Mutating a nanobody against a bacterial transcriptional regulator

The target is a bacterial transcriptional regulator, or one domain of it: MADKKIVDEIHKIANRRGNGQLRREIWADQYGVVTRYNLAYINHRLSQGDNGRVIGYDNAHGFHHRHYLGGIEAVDFISFEQIEDCFQKDWTSLRRN

The starting binder is this nanobody, numbered sequentially rather than by an antibody scheme: AVQLQASGGGFVQPGGSLRLSCAASGFTFRRSIMGWFRQAPGKEREFVSSIIISLGITNYADSVKGRFTISRDNSKNTVYLQMNSLRAEDTATYYCAKIEAIGLGIRRFYWGQGTQVTVSS

Modelled complex:
Amino acid sequence: MADKKIVDEIHKIANRRGNGQLRREIWADQYGVVTRYNLAYINHRLSQGDNGRVIGYDNAHGFHHRHYLGGIEAVDFISFEQIEDCFQKDWTSLRRN
Amino acid sequence: AVQLQASGGGFVQPGGSLRLSCAASGFTFRRSIMGWFRQAPGKEREFVSSIIISLGITNYADSVKGRFTISRDNSKNTVYLQMNSLRAEDTATYYCAKIEAIGLGIRRFYWGQGTQVTVSS
């Protein structure tokens, strides 16, 4: 079944929170089950590669994976909310202290 | 264990209204997708409506769009189905469901007990 993009958001991050922006793209089937996602934290001050993507989670190419500071690794999928929790923890951990 | 308790069914005349409730327990409600399905005798169980609890995003089958409204109450771990402008073809056993993604393209349904809705003059 064709899925629909149900979330397509860009959120700018205040300078005091580390600057940059968050991109959230979420697709779901007719039941509302998330079938595809792309969560990205983009900050050109922190990353010169990967079009500025510092942190990312997506399931392109048939598996779930994490982009972290230029590296990529497969991740186990438990739930989409767990993916969102991981994403939030990752990008917030990069705040300046 | 997943537990889903549906209630609120009954007899109603065409054009009437009913509100179904589904109390949920045994899982993290706020991280779930909840839905309603229905099954008339001799027919396959069909999708009626769903809600992504965390986001409040709803979906409806075309046959009920505009007449039925799904909602949730996070404090009571409960979903509701407000059914307005009921028709004879809405007669069915209605089932509350938890809808779970367990892998790429794989969905699992957990079913509650059904509640009967009968629309007849």

Every structure and binding outcome here is predicted by computation, and none is measured.

Step 1. Does the binder mutation Ala101Ser, in CDR3, strengthen or weaken the complex?

Prediction: It does neither, so the starting nanobody remains the working design. Alanine only grazes target Val33, Phe77 and Ile78. Serine still brushes the first two, and its hydroxyl finds no partner on the target.

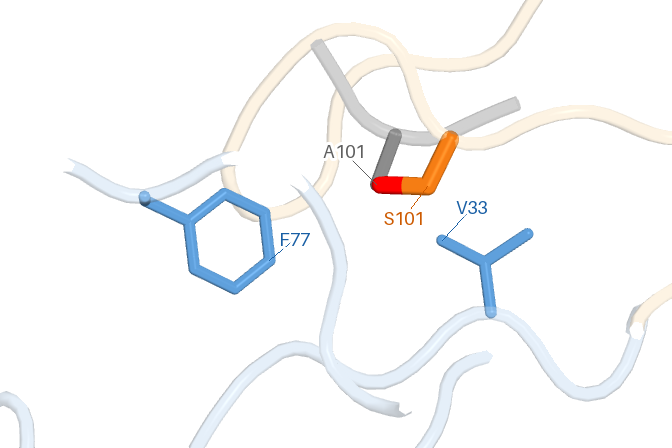
Ala101Ser, with the old side chain in gray, the new one in orange, and target Val33 and Phe77 in blue. Dashes in these pictures mark polar contacts in a single prediction; the text goes by what most predictions agree on, which may be fewer bonds.

Step 2. Does Ser50Asn, in CDR2, reduce binding to the target?

Prediction: No, binding holds, though without a gain the working design keeps serine. Both residues rest against target Tyr31 and hydrogen-bond to its backbone, so either small polar side chain seems able to do the job.

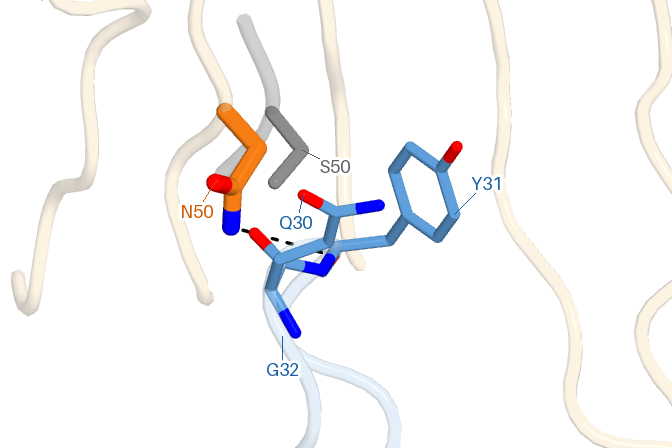
Ser50Asn beside target Gln30, Tyr31 and Gly32.

Step 3. Do Arg30Phe, Ile52Val and Arg107Tyr, one in each CDR, render the binder less effective?

Prediction: Yes, less effective, and they are dropped. In the working design, Arg107 forms a salt bridge with target Asp29 and lies against target Tyr31 and Val33. Binder Ile52 touches target Gly32, while Arg30 has no steady partner. The variant cannot be placed confidently; losing Arg107's charge is a plausible but unisolated cause.

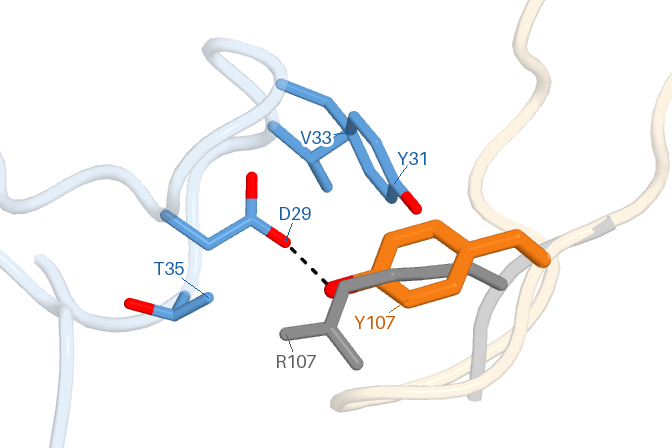
Arg107Tyr near target Asp29, Tyr31, Val33 and Thr35.

Step 4. Do Ser50Thr and Ile52Phe in CDR2, with Leu104Phe in CDR3, cost us anything in binding?

Prediction: Yes, a great deal, and none is kept. The original residues meet target Tyr31, Gly32 and His64, respectively. Each replacement is larger, which suggests crowding, but there is no reliable model of the complex to confirm it.

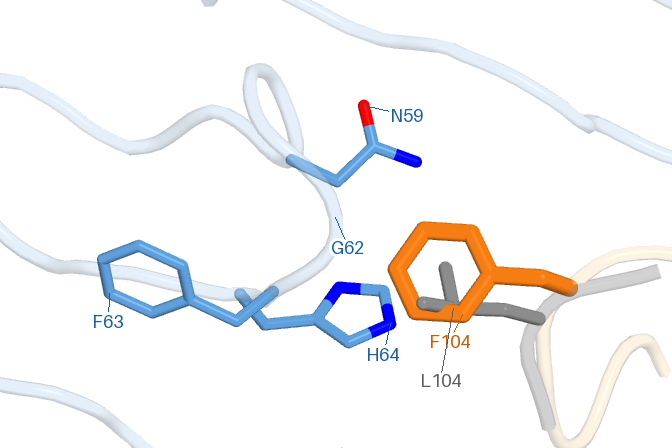
Leu104Phe near target Asn59, Gly62, Phe63 and His64.

Step 5. True or false: Arg31Ala in CDR1, with Arg107Pro and Phe109Leu in CDR3, strengthens binding.

Prediction: False; binding gets weaker, and the working design stands. Binder Arg31 and Arg107 pair with target Asp85 and Asp29, respectively, and binder Phe109 leans on target Tyr31. The variant's placement is uncertain, but removing those charges and an aromatic ring probably gives up useful contacts.

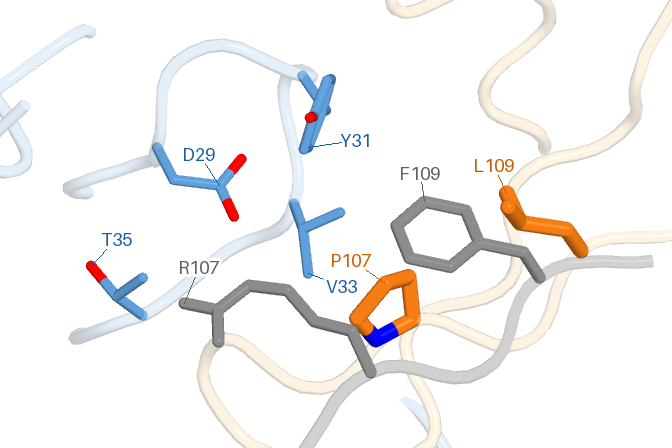
Arg107Pro and Phe109Leu with target Asp29, Tyr31, Val33 and Thr35.

Step 6. Tell me if Arg30Asn and Arg31Lys in CDR1, with Ile99Leu in CDR3, compromise binding.

Prediction: Yes, binding is compromised, and they are set aside. Lysine retains the charge that binder Arg31 offers target Asp85, and leucine is hydrophobic like the isoleucine touching target Tyr31. Shape may therefore matter too, though without a trustworthy pose the cause stays open.

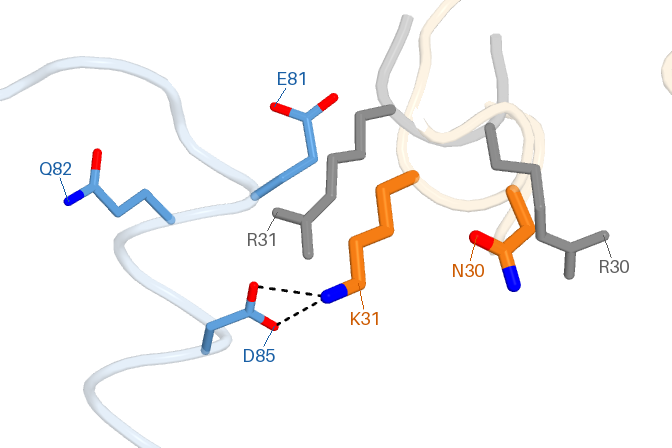
Arg31Lys and Arg30Asn near target Glu81, Gln82 and Asp85.

Step 7. Does Ser50Trp strengthen or weaken the complex?

Prediction: It weakens it greatly, so serine stays. No convincing bound arrangement emerges. Serine sits close enough to hydrogen-bond to the backbone of target Tyr31, and a bulky indole ring probably cannot fit that space.

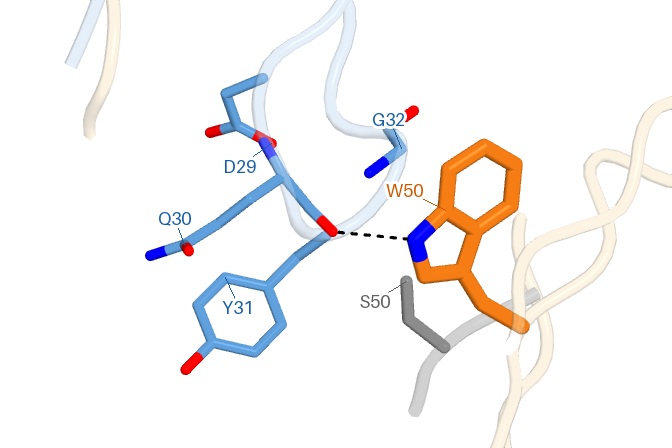
Ser50Trp beside target Asp29, Gln30, Tyr31 and Gly32.

Step 8. Do Ser50Phe and Ser54Asp in CDR2, with Arg107Glu, reduce binding?

Prediction: Yes, sharply, and they are discarded. Binder Ser54 has no steady contact to lose. However, Phe50 puts a ring in the serine's place, and Glu107 reverses the charge facing target Asp29. Crowding and repulsion are both reasonable guesses, since the variant's pose is unresolved.

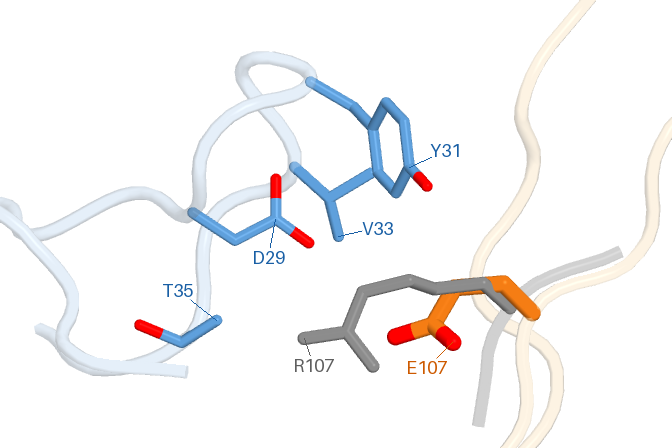
Arg107Glu, laid onto the earlier design's pose, with target Asp29, Tyr31, Val33 and Thr35.

Step 9. Does Leu55Arg, in CDR2, render the binder less effective?

Prediction: No, more effective, and Arg55 joins the working design. Leucine makes no lasting contact, whereas arginine reaches target Val7 and forms salt bridges with target Glu9 and Glu84. These attractions apparently outweigh the like charge of nearby target Arg24.

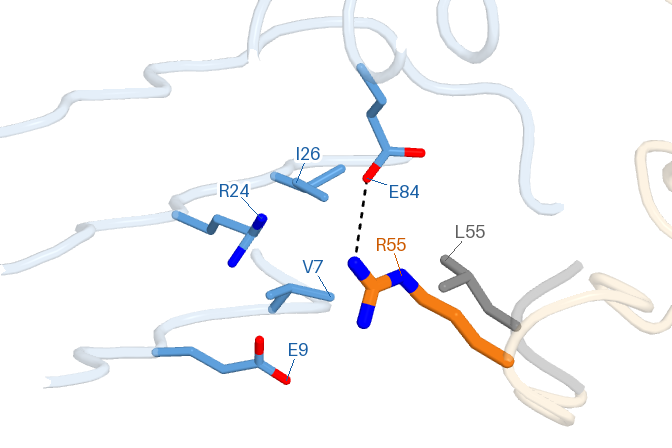
Leu55Arg among target Val7, Glu9, Arg24, Ile26 and Glu84.

Step 10. Do Phe29Gly and Arg31Trp in CDR1, with Gly103Phe in CDR3, cost us anything in binding?

Prediction: No, binding improves, and all three are carried forward. Binder Arg31's salt bridges to target Glu81 and Asp85 disappear. In exchange, tryptophan settles against target Ile6, Ile26, Val34, Phe80, Glu81 and Glu84, hydrogen-bonding to Glu84 and, through its backbone, to Glu81. Indole, a broad ring with a hydrogen-bond donor, seems suited to this hydrophobic patch edged with acids.

Elsewhere on the binder, Gly29 brushes target Glu81, and Arg30 now packs and hydrogen-bonds there. Arg55 lets go of target Val7 and Glu84, and Phe103 has no steady partner. Tryptophan makes the most conspicuous new contacts, but the gain belongs to the set.

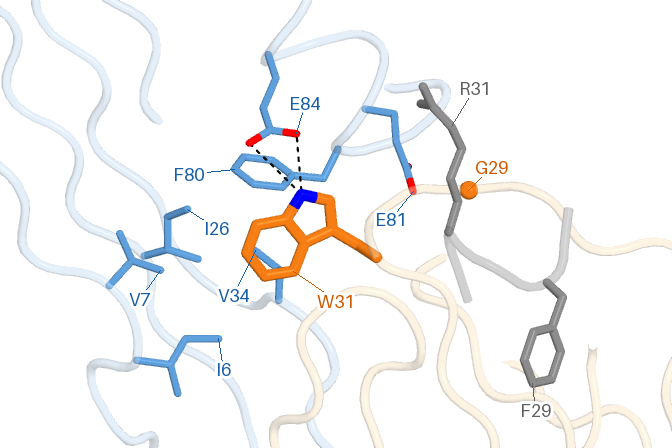
Arg31Trp and Phe29Gly, with the old binder laid onto the new pose, near target Ile6, Ile26, Val34, Phe80, Glu81 and Glu84.

Step 11. True or false: Trp31Lys and Ser32His in CDR1, with Arg107Ile, strengthen binding.

Prediction: False; binding gets much weaker, and none is adopted. Binder Ser32 only skims target Glu81, but the other mutations remove the ring on the hydrophobic patch and the charge paired with target Asp29. Either loss could explain why the variant has no dependable pose.

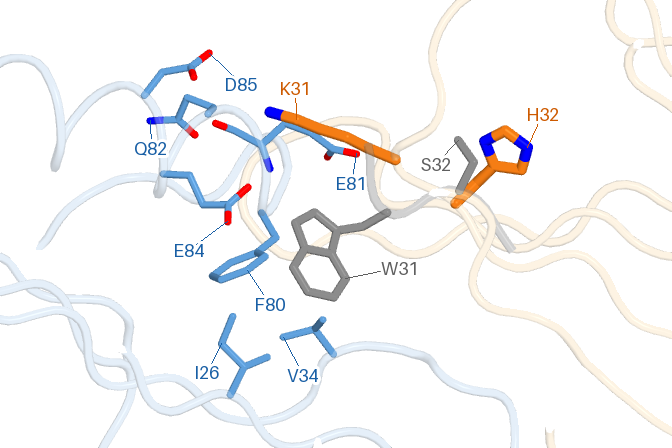
Trp31Lys and Ser32His, laid onto the earlier design's pose, near target Ile26, Val34, Phe80, Glu81 and Glu84.

Step 12. Tell me if Ile33Tyr, in CDR1, compromises binding.

Prediction: Yes, severely, so it is rejected. Tyrosine keeps isoleucine's packing against target Gly32 and Val33 and adds a hydrogen bond to the backbone of target Val34. Yet binder Asn59 loses target Gln30, and binder Arg107 loses target Val33. The larger side chain may disturb its surroundings more than a new hydrogen bond can repay.

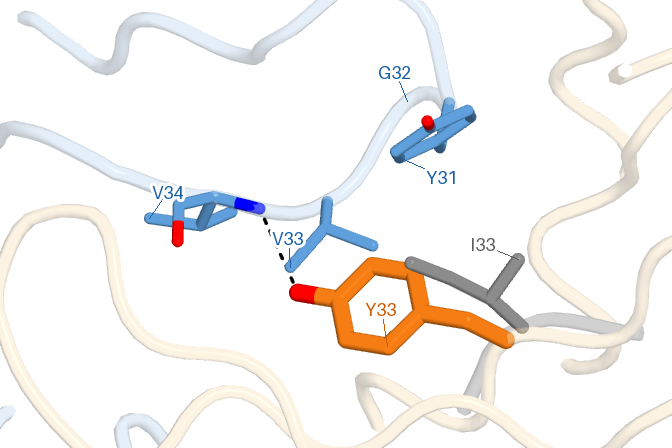
Ile33Tyr beside target Tyr31, Gly32, Val33 and Val34.

Step 13. Do Ser50Tyr and Asn59Gln in CDR2, with Ile102Phe in CDR3, strengthen or weaken the complex?

Prediction: They weaken it greatly and are dropped. Tyr50 lies across target Gln30, Tyr31 and Gly32 but lacks serine's hydrogen bond. Gln59 trades target Gln30 for a faint touch on Lys4, and Phe102 loses a slight contact with target Phe77. Binder Ile52 and Leu104 also leave target Gly32 and Gly62, respectively. As in step 7, bulk at position 50 is a likely contributor.

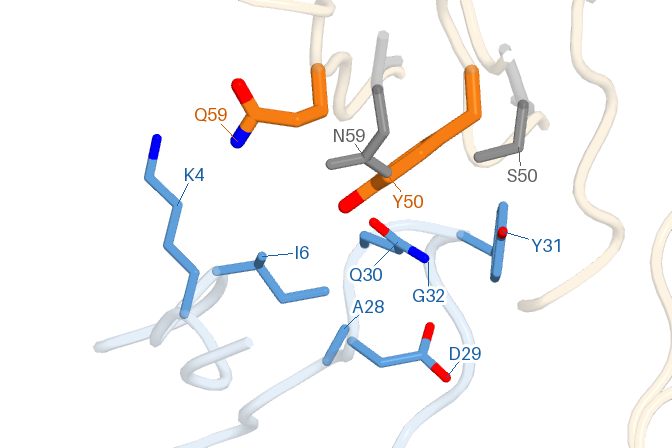
Ser50Tyr and Asn59Gln near target Lys4, Gln30, Tyr31 and Gly32.

Step 14. Does Ile33Val, with Gly105Pro and Ile106Gly in CDR3, reduce binding?

Prediction: No, binding increases, and this becomes the working design. Valine meets target Gly32 and Val33 just as isoleucine does, and binder positions 105 and 106 make no steady contact before or after. The contacts do not explain the gain, though proline and glycine might alter the loop's preferred shape.

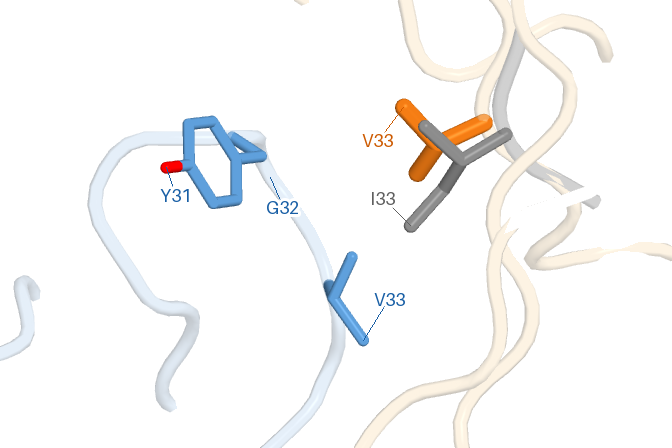
Binder Ile33Val beside target Tyr31, Gly32 and Val33.

Step 15. Does Arg30Asn alone render the binder less effective?

Prediction: Yes, less effective, so arginine stays. By now binder Arg30 packs and hydrogen-bonds with target Glu81 and forms salt bridges with target Glu84 and Asp85. Asparagine retains only the hydrogen bond from its own backbone, suggesting that this acidic helix rewards arginine's reach and charge.

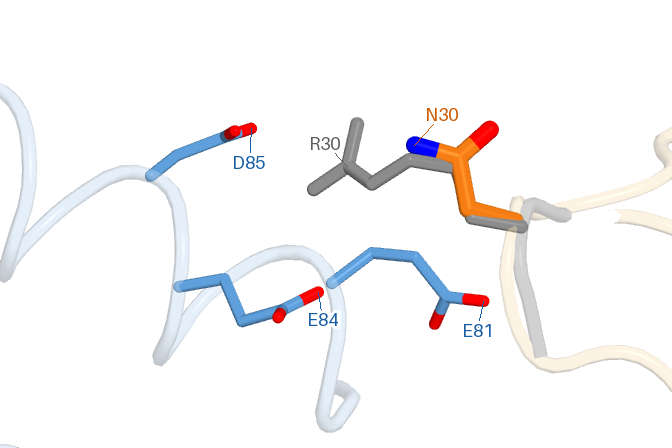
Arg30Asn with target Glu81, Glu84 and Asp85.

Step 16. Do Gly29Phe, Trp31Arg and Ser54Asp cost us anything in binding?

Prediction: Yes, a great deal, and the working design is unchanged. Binder positions 29 and 31 revert to their starting residues, while position 54, which has no steady contact, gains a negative charge. The new pose is uncertain, but arginine probably cannot replace tryptophan against target Ile26, Val34 and Phe80.

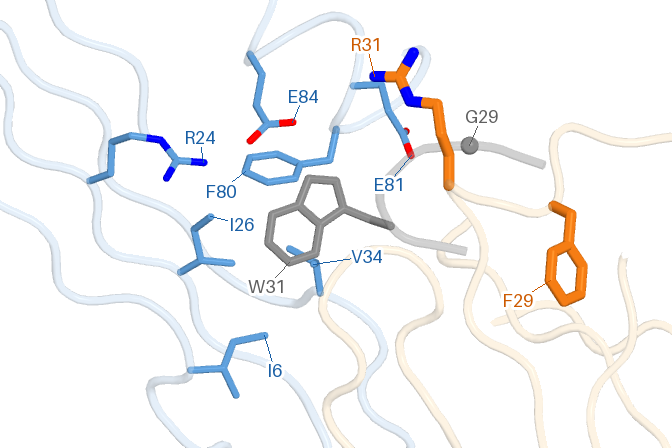
Trp31Arg and Gly29Phe, laid onto the earlier design's pose, near target Ile26, Val34, Phe80, Glu81 and Glu84.

Step 17. True or false: the binder mutations Gly29Phe, Val33Ile and Phe103Gly strengthen binding.

Prediction: False; binding gets much weaker, and these reversions are discarded. Gly29 only grazes target Glu81, Phe103 brushes target His64 and Phe77, and isoleucine at 33 serves in earlier designs. Such contacts do not explain why the variant lacks a credible pose, but keeping Trp31 appears insufficient by itself.

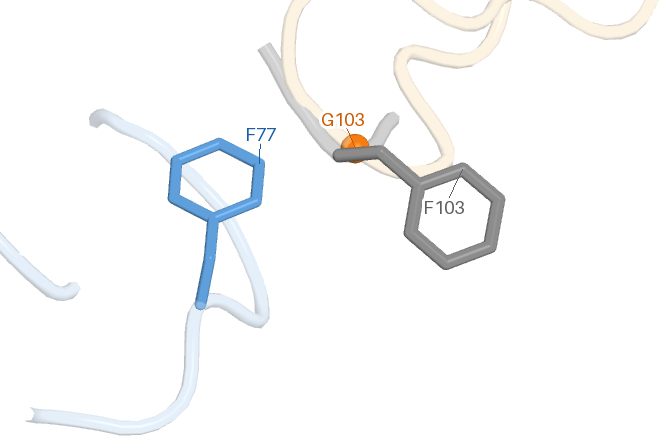
Phe103Gly near target Phe77.

Step 18. Tell me if the binder mutations Val33Gly, Leu104Phe and Arg107Gln compromise binding.

Prediction: Yes, severely, and none is kept. Gly33 gives up target Gly32 and Val33, Gln107 loses target Asp29 and Tyr31, and binder Trp31 stops packing against target Glu81. Meanwhile Phe104 keeps target His64 and adds Phe77, binder Ile102 reaches target Thr35, and binder Arg108 takes over the Asp29 salt bridge. These gains seem unable to replace the lost packing.

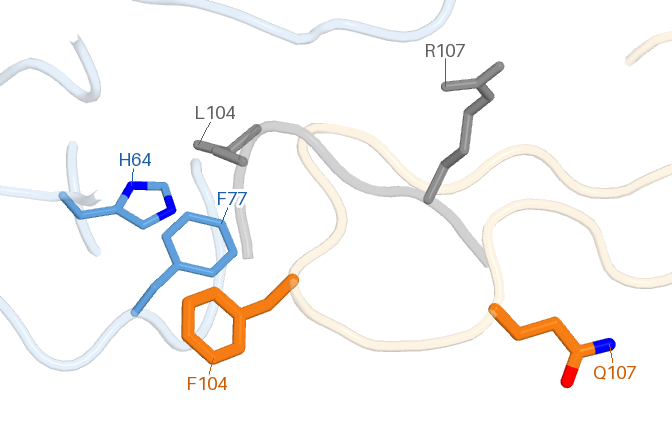
Leu104Phe and Arg107Gln, with the old binder laid onto the new pose, near target His64 and Phe77.

The best design overall comes from step 14 and carries Phe29Gly, Arg31Trp, Ile33Val, Leu55Arg, Gly103Phe, Gly105Pro and Ile106Gly. It is predicted to bind far better than the start, with moderate confidence in the modelled interface.

Its sequence is: AVQLQASGGGFVQPGGSLRLSCAASGFTGRWSVMGWFRQAPGKEREFVSSIIISRGITNYADSVKGRFTISRDNSKNTVYLQMNSLRAEDTATYYCAKIEAIFLPGRRFYWGQGTQVTVSS

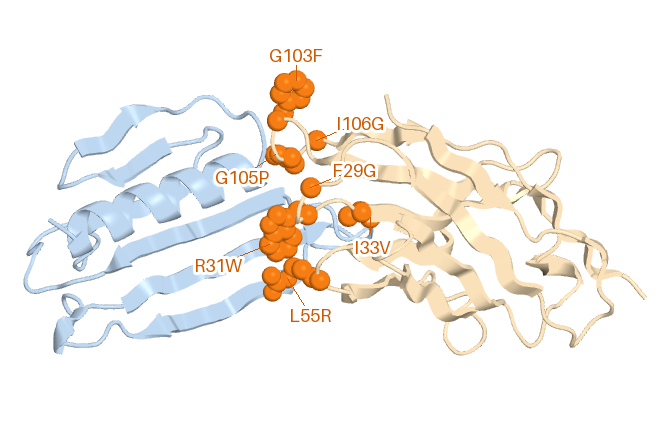
The whole final complex, with the target pale blue, the binder pale orange, and side chains that differ from the start as orange spheres.

The predictions favor a binder that surrounds the target's Tyr31 loop while also engaging its acidic helix. Binder Phe37, Phe47, Ile99 and Phe109 give that tyrosine hydrophobic neighbors, and Arg107 adds a long, positive side chain that also pairs with target Asp29. Position 50 suits serine or asparagine, hydrogen-bonded to the loop's backbone, and position 33 suits a compact hydrophobe such as valine. Binder Ile52, Ile57, Asn59 and Leu104 supply further packing.

Toward the helix, the predictions favor tryptophan at binder position 31, in the company of Gly29 and Phe103, to cover target Ile26, Val34 and Phe80. They also favor arginine at 30 for target Glu84 and Asp85, and at 55 for target Glu9 on a strand. They argue against aromatic bulk at binder positions 50 and 33 and, on the evidence of combined mutations only, against replacing Trp31 or Arg107.